# Editing an antibody Fv against ribosomal protein L22e

The target is ribosomal protein L22e from Dikarya: MTSTTQKFFVDFKKPATDGVFDGPAFEKFLHDRIKVAGRAGQLGDKIKIQSEGVHKLSVSSTIPFSKRYLKYLTKKFLKKHQIRNYIRVIASSKNTYELRYFVVDEQDPEDDDDAAP

The starting Fv, numbered sequentially along each chain: VH: EVQLLESGGGLVQPGGSLRLSCAASGFTFGDYFMSWVRQAPGKGLEWVSSIEAGGDYTYYADSVKGRFTISRDNSKNTLYLQMNSLRAEDTAVYYCARGGPPSSGHLYDLDVWGQGTTVTVSS VL: QAVLTQPASLSASPGASASLTCTLRSGINVVRKAVYWYQQKPGSPPQYLLRYANEFNKQQGSGVPSRFSGSKDASANAGILLISGLQSEDEADYYCMIVQDEAMVFGGGTKLTVL

Co-folded model of the target and the binder:
């Protein structure tokens, strides 16, 4: 069995600065919804969620945790808070998602993927 | 009780300098985003400058960039505004304002204001 | 072109409601902005009233009565401060604010008179 420590980021600076995205609520949502051994909200020392400045957070994991699972949870948060219709979750680098506003001619075929990883 | 108290205002000639101070009490000053907002006589509110809790990031209105410097000393619970190259249009009451609670992530609520200190720039 | 436009004055009767508007300039969409509201009485500093982004992201200021509330009119590109059950102490200047490009931008203010 291999153990891999992985760290992913969500950058929400633009919508948070505009006041339409609640970073602390998102951090709590991730804490409450990430499952470890099928149990939500019990992260122990296996999953660590940290603020990285006021407009960005990280999720570190010593157990299998995919970047795509983080995208799924982020989209779920946006839907819950009724801001999904104008905010997209965009891969901005290998380990980072960025929250951006929709533009007129931009399409993301993965926007409606609700499948849990 | 949460309080902000500005000082250092006064009469100064154009081109002069002043340093404003804002003494904070009743809260953990080092955790809060802090701002200066001014109000010219008979006019509305104008944002001047802000500084993040750690002091590493500062923000300025275009009208004061290059002339004003915001800083903080968290060990003394004090916010500062160094104002150089003062102009007549800088005449105003200057307010110190505190951002929202750190746990909220809402830096711009400006939920506590001081009484203000008056700066008059006149020849 | 002002970023935020507020009417200079508004009058309303005690017990009635006042609806104060804060219109964003073309090119800035109110749907994508939290609108912050402040009250200022003569000789006093401003006081924070509330912030409104939507019904799931709003904040009442400490000690601010629930008769103060925020909303938006997306078709008018405006934030709205509603004050119901007007009382004489509500007579004040009211400022809206948004954050644009990491700068706080205030409206010109509305003087509310309670007659």
């Amino acid at each position: 069995m291999t153990s891999t420590t992985q760290k992913f980021f969500v950058d929400f600076k633009k919508p948070a600065t505009d006041g339409v995205f609640d970073g602390p609520a998102f951090e709590k949502f991730l804490h409450d919804r990430i499952k470890v051994a099928g149990r939500a909200g019990q992260l122990g020392d296996k999953i660590k969620i940290q603020s990285e400045g006021v407009h960005k957070l990280s999720v570190s994991s010593t157990i299998p945790f995919s970047k795509r699972y983080l995208k799924y949870l982020t989209k779920k948060f946006l839907k819950k808070h009724q801001i999904r219709n104008y905010i997209r979750v965009i891969a901005s680098s290998k380990n980072t998602y960025e929250l951006r506003y929709f533009v007129v001619d931009e399409q993301d075929p993965e926007d409606d993927d609700d499948a849990a990883p | 009780e949460v309080q902000l108290l500005e000082s250092g205002g006064g009469l100064v000639q154009p081109g002069g300098s002043l340093r404003l101070s804002c003494a904070a009490s009743g809260f953990t000053f080092g955790d809060y985003f802090m701002s200066w907002v001014r109000q010219a006589p008979g006019k509305g509110l104008e944002w001047v400058s802000s500084i993040e809790a750690g002091g590493d990031y500062t923000y300025y209105a275009d009208s004061v960039k290059g002339r004003f410097t915001i800083s903080r000393d968290n060990s003394k619970n004090t916010l500062y505004l160094q104002m150089n190259s003062l102009r007549a249009e800088d005449t105003a009451v200057y307010y110190c304002a505190r951002g929202g609670p750190p746990s909220s992530g809402h830096l711009y609520d400006l939920d506590v204001w001081g009484q203000g200190t008056t700066v008059t720039v006149s020849s | 072109q002002a970023v935020l436009t507020q009417p200079a004055s508004l009058s309303a009767s005690p017990g009635a409601s006042a609806s104060l508007t804060c219109t964003l300039r073309s090119g800035i969409n109110v749907v994508r902005k939290a609108v912050y509201w402040y009250q200022q009485k003569p000789g006093s500093p401003p006081q924070y009233l509330l912030r409104y982004a939507n019904e799931f992201n709003k904040q009442q200021g400490s000690g601010v009565p629930s008769r103060f509330s925020g909303s938006k009119d997306a078709s008018a590109n405006a934030g709205i401060l509603l004050i119901s059950g007007l009382q004489s102490e509500d007579e004040a200047d009211y400022y809206c604010m948004i954050v644009q490009d990491e700068a706080m931008v205030f409206g010109g203010g509305t003087k509310l008179t309670v007659l």

Every structure and binding effect described here is a computational prediction, not a measurement.

## Heavy Y108F / light N54H

Heavy Tyr108 rests against target Thr17, while light Asn54 grazes target His81 and Ile83. What happens when they become phenylalanine and histidine?

The variant underperforms in silico, so the starting design remains the baseline. Heavy Phe108 keeps the Thr17 contact and light His54 settles against Ile83, leaving no obvious explanation for the decline.

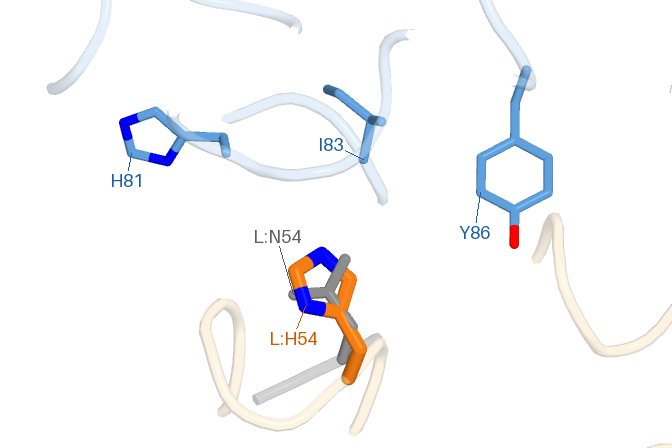
Light N54H, with the old side chain in gray, the new one in orange, and target His81, Ile83 and Tyr86 in blue. Only one of the repeated predictions is pictured each time, with dashes for its possible hydrogen bonds; the text goes by what most predictions agree on, which may be fewer bonds.

## Light R32W/A53G

Light Arg32 lies against target Tyr101 and forms backbone-mediated hydrogen bonds with it and Phe102. Light Ala53 touches target Val20. How do tryptophan and glycine fare in their places?

They underperform the baseline by a wide margin, and no reliable complex is predicted. The bulky indole may fit poorly, or glycine may give up a useful methyl contact.

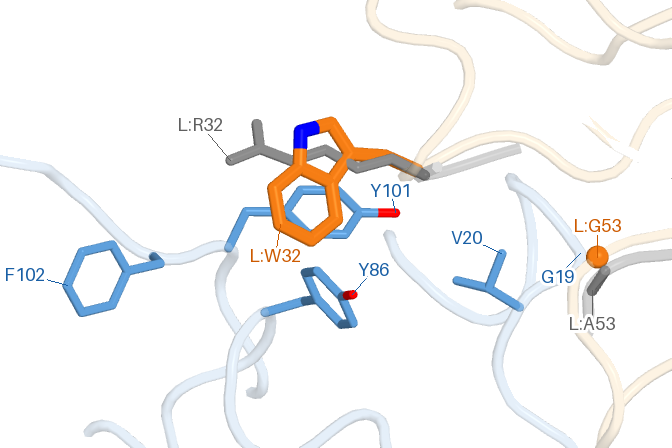
Light R32W/A53G near target Val20, Tyr86, Tyr101 and Phe102.

## Heavy Y108R

What if heavy Tyr108, whose ring meets target Thr17 from CDR-H3, becomes a flexible, positively charged arginine?

This variant outperforms in silico and becomes the baseline. Arg108 only brushes Thr17, so packing does not explain the gain. Longer-range attraction to target Asp18 is one possibility, although no salt bridge appears.

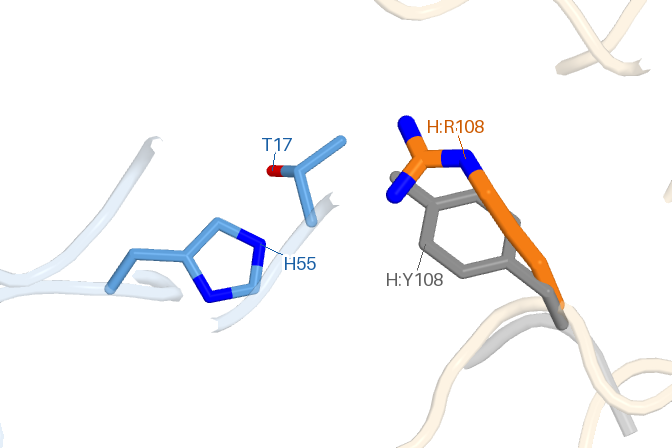
Heavy Y108R with target Thr17 and His55.

## Heavy Y57D

Heavy Tyr57, in CDR-H2, has no lasting contact with the target. Does an aspartate there matter?

The computed result is about level, and the edit is dropped. Asp57 makes no stable contact either, which probably explains why such different chemistry is tolerated.

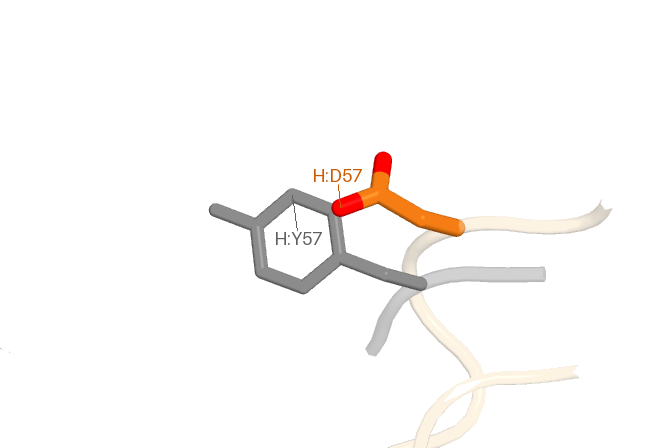
Heavy Y57D, with no target residue near enough to draw.

## Heavy R108H / light Y36D

Heavy Arg108 skims target Thr17, and light Tyr36 skims target Gly19. What comes of replacing them with histidine and aspartate?

The pair underperforms severely in silico. Heavy His108 lies against target Asp18 and hydrogen-bonds to its backbone, while light Asp36 loses touch with the target. A new hydrogen bond evidently guarantees nothing. Losing arginine's charge, or trading an aromatic ring for an acid, could outweigh it.

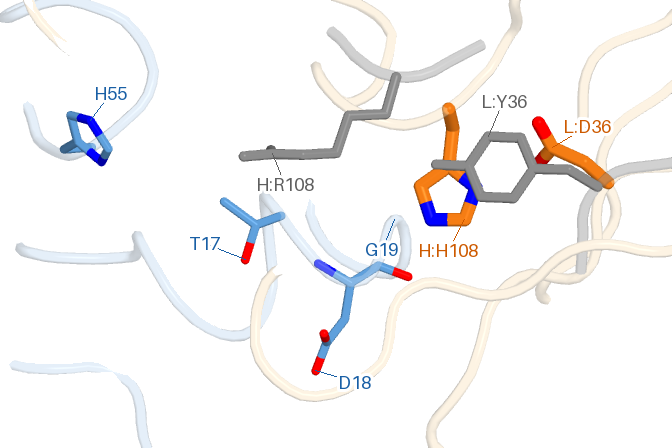
Heavy R108H and light Y36D around target Thr17, Asp18 and Gly19.

## Heavy E52G/H106L

Heavy Glu52 just reaches target Val54, and heavy His106, in CDR-H3, covers target Gly19. How does the design respond to glycine and leucine?

It greatly underperforms the baseline in silico, with no dependable placement on the target. Glycine may loosen CDR-H2, or branched leucine may cover Gly19 less well than a flat ring does.

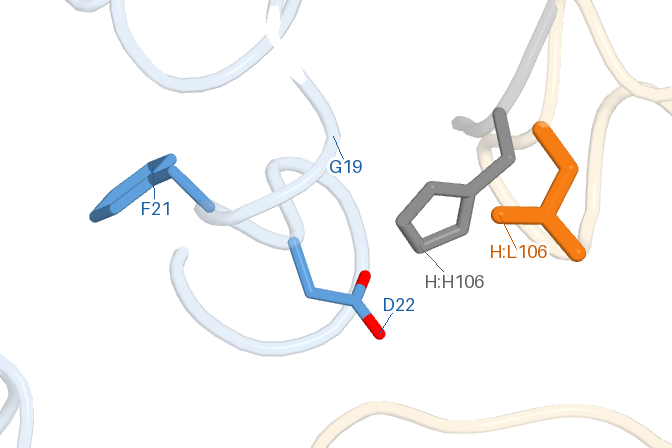
Heavy H106L, overlaid on the earlier design's pose, with target Gly19, Phe21 and Asp22.

## Light R32F

Light Arg32 still engages target Tyr101 and Phe102. What does phenylalanine do here?

It roughly ties with the baseline in silico, so arginine stays. Phe32 gives up the hydrogen bonds but nestles against target Tyr86 and Tyr101, suggesting that aromatic packing offsets the lost polar contacts.

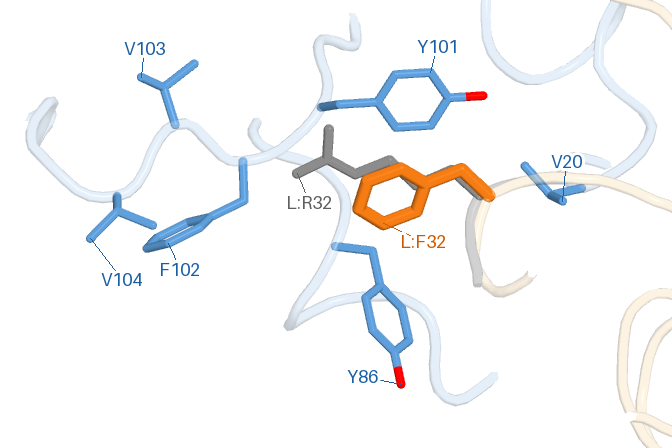
Light R32F among target Tyr86, Tyr101 and Phe102.

## Light K33Y

Light Lys33, in CDR-L1, forms a salt bridge with target Asp18 but also sits near the like charge of target Lys14. What is the net effect of an uncharged tyrosine?

The variant underperforms drastically in silico and yields no trustworthy pose. The salt bridge probably matters far more than any repulsion from Lys14, though the ring's bulk may also interfere.

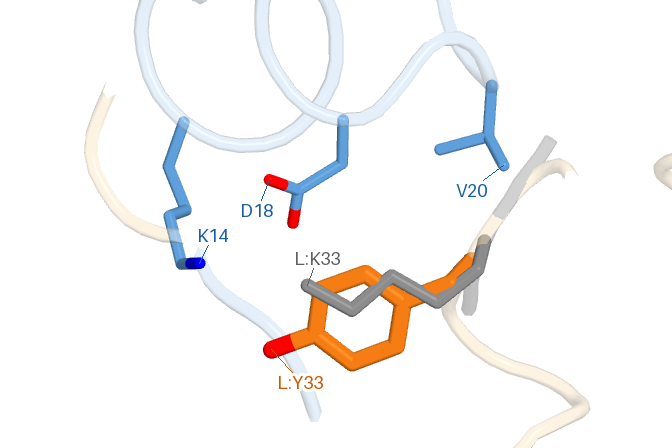
Light K33Y beside target Lys14, Asp18 and Val20.

## Light V31I/Y36N

Light Val31 leans on target Tyr86, and light Tyr36 lightly touches target Gly19. What follows from a larger isoleucine at the first and a smaller asparagine at the second?

In silico, the variant underperforms. Light Ile31 keeps the Tyr86 contact, whereas Asn36 has no steady partner. Both variants lacking Tyr36 lose ground, hinting that its ring supports the site, but neither isolates that position.

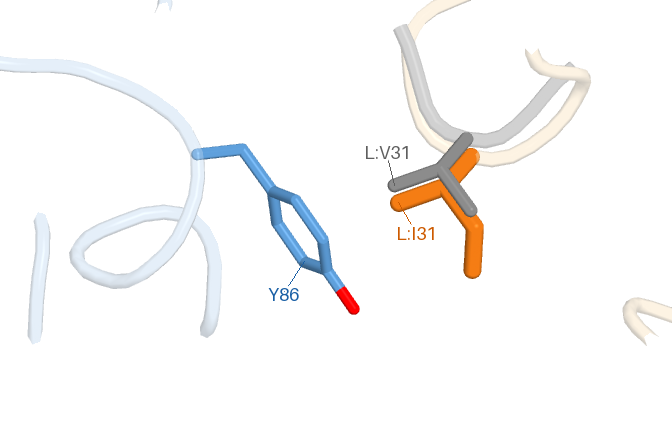
Light V31I next to target Tyr86.

## Heavy H106F / light R32F

Heavy His106 lies over target Gly19, and light Arg32 meets target Tyr101 and Phe102. What if both become phenylalanine?

Together they outperform in silico, giving a new baseline. Heavy Phe106 spreads across target Gly19, Phe21 and Asp22. Light Phe32 presses against target Tyr86 and Tyr101, this time keeping the backbone hydrogen bond to Tyr101. Since R32F alone is neutral, the gain likely comes from the wider coverage of Phe106, alone or in concert with Phe32.

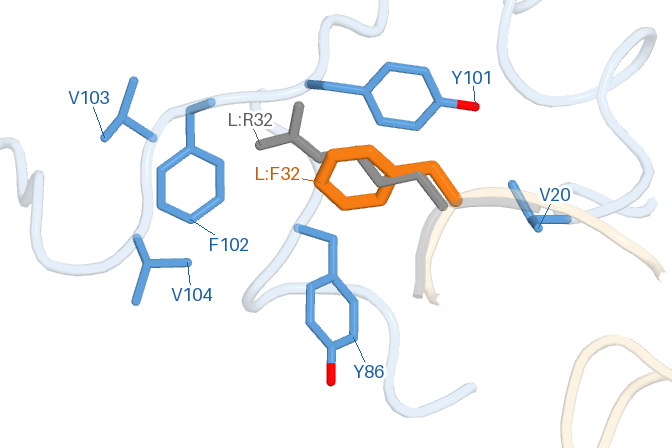
Light R32F with target Val20, Tyr86, Tyr101 and Phe102.

## Heavy P102A/S104A

In CDR-H3, heavy Pro102 has no consistent target partner, and heavy Ser104 grazes target Asp22 and Pro24. How do two alanines compare?

The prediction hardly moves, and the baseline stands. Heavy Ala102 remains unengaged, while Ala104 brushes target Pro24 and Val54. These side chains seem to contribute little to the interface.

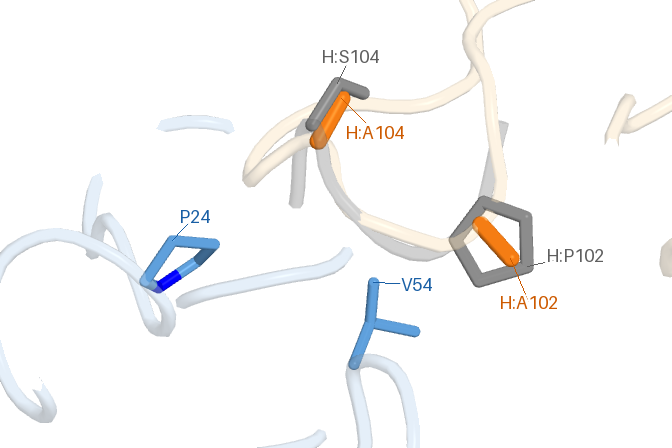
Heavy P102A/S104A with target Pro24 and Val54.

## Light N29R/A103G

Neither light Asn29 in CDR-L1 nor light Ala103 in CDR-L3 holds a stable target contact. What do arginine and glycine bring?

The variant outperforms in silico, and both edits join the baseline. Light Arg29 just reaches target Val104, and light Gly103 finds no lasting partner, so contacts say little about why. Added positive charge or altered loop flexibility could contribute.

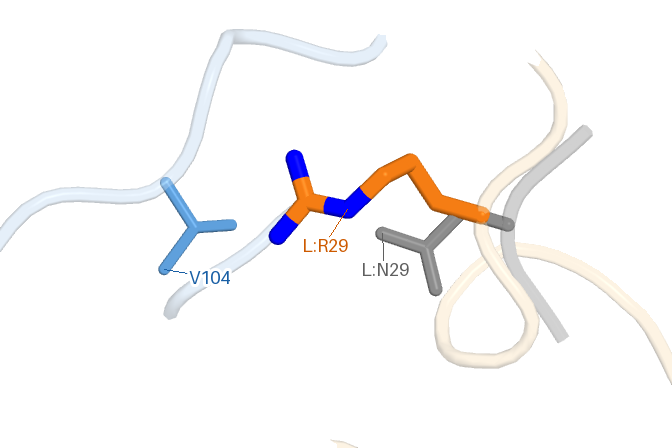
Light N29R near target Val104.

## Light F32D/N54Q

Light Phe32 rests on target Tyr86 and Tyr101, and light Asn54 now hydrogen-bonds to the backbone of target His81. Where do aspartate and glutamine leave the design?

It underperforms the baseline by far, without a credible predicted complex. Aspartate may be costly to bury against two aromatic rings, and the longer glutamine may misplace the hydrogen bond.

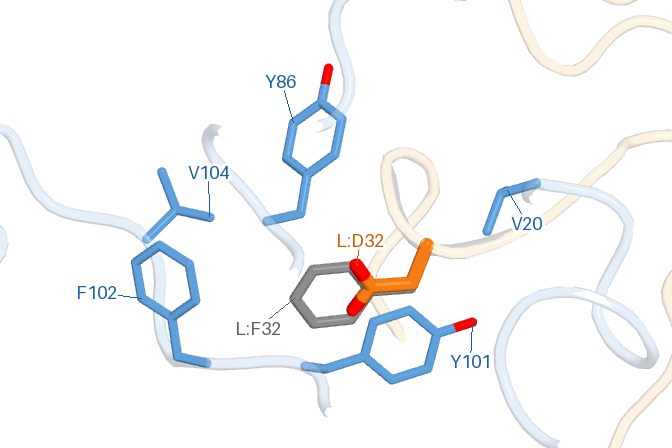
Light F32D, overlaid on the earlier design's pose, with target Tyr86, Tyr101 and Phe102.

## Heavy R108K / light V99A

Target Thr17 is touched faintly by heavy Arg108 and more fully by light Val99 in CDR-L3. What results from lysine and alanine?

This pair underperforms sharply in silico. Heavy Lys108 still skims Thr17, while light Ala99 only grazes target Thr17 and Asp18. With the charge preserved, the likely cost is thinner packing, the loss of arginine's guanidinium group, or both.

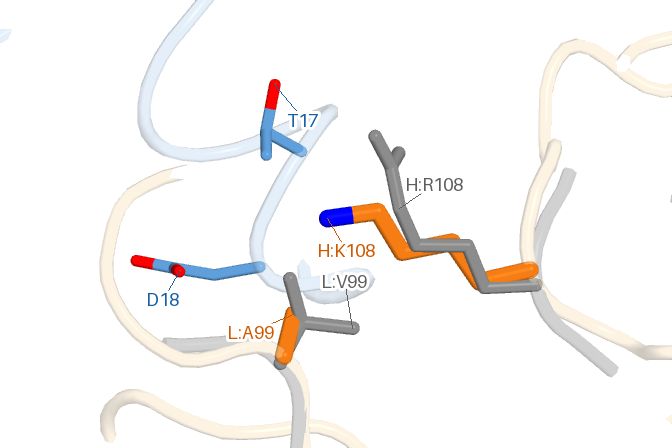
Heavy R108K and light V99A beside target Thr17 and Asp18.

## Heavy L107Y/R108A

Heavy Leu107 sits against target Val54, and neighboring Arg108 brushes target Thr17. How does the loop take to tyrosine and alanine?

In silico, the variant underperforms substantially and is dropped. Heavy Tyr107 shifts onto Thr17, and Ala108 disengages. Elsewhere, heavy Phe33 meets target Val54 and heavy Glu52 hydrogen-bonds to target His55, while light Asn54 loses its bond to target His81. The interface appears to shift, with new contacts that do not repay the losses.

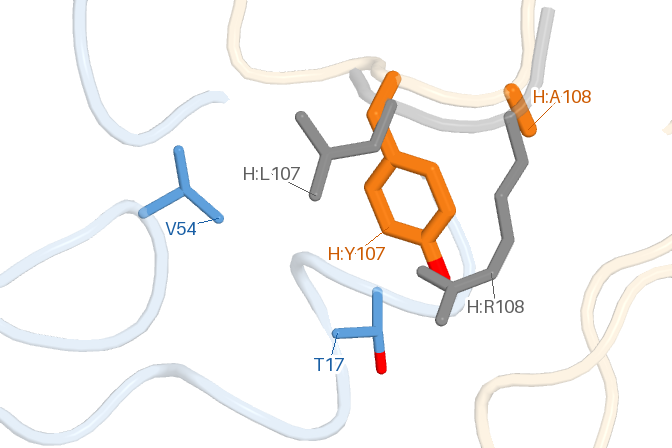
Heavy L107Y/R108A with target Thr17 and Val54.

## The resulting design and what the predictions favor

The best design carries heavy H106F/Y108R and light N29R/R32F/A103G, and it far outperforms the start in silico: VH: EVQLLESGGGLVQPGGSLRLSCAASGFTFGDYFMSWVRQAPGKGLEWVSSIEAGGDYTYYADSVKGRFTISRDNSKNTLYLQMNSLRAEDTAVYYCARGGPPSSGFLRDLDVWGQGTTVTVSS VL: QAVLTQPASLSASPGASASLTCTLRSGIRVVFKAVYWYQQKPGSPPQYLLRYANEFNKQQGSGVPSRFSGSKDASANAGILLISGLQSEDEADYYCMIVQDEGMVFGGGTKLTVL

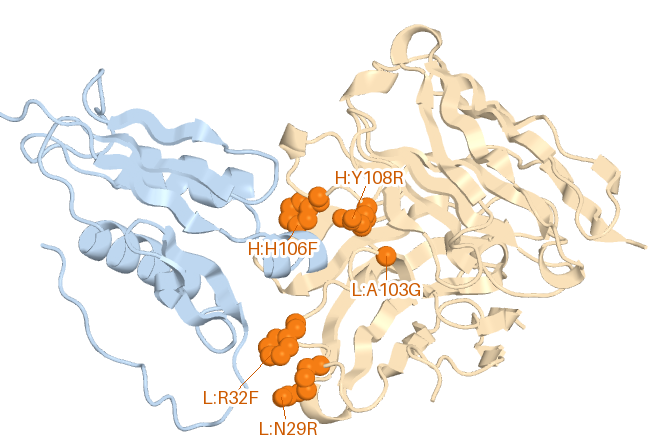
The whole final complex, with the target in pale blue, the binder in pale orange, and side chains that differ from the start as orange spheres.

The predictions favor a binder that wraps the target from Thr17 to Asp22. Light Val99 supplies hydrophobic packing at Thr17, light Lys33 a positive partner for Asp18, and light Ala53 a small contact at Val20. Light Ala34 and Asn57 hydrogen-bond to this stretch's backbone, and the flat ring of heavy Phe106 covers it. Arginine is favored at heavy 108 despite its slight contact.

Around this core, the modelled interface sets light Val31 and Phe32 against target Tyr86, with Phe32 also on target Tyr101, where arginine serves comparably. Light Asn54 and Phe56 hold the target's His81 region, heavy Leu107 covers target Val54, and light Glu102 pairs with target Lys13.

The clearest thing to avoid is trading light Lys33 for tyrosine. Paired edits also argue, less directly, against tryptophan or aspartate at light 32, small polar residues at light 36, trimming light Ala53 or Val99, and replacing heavy Arg108.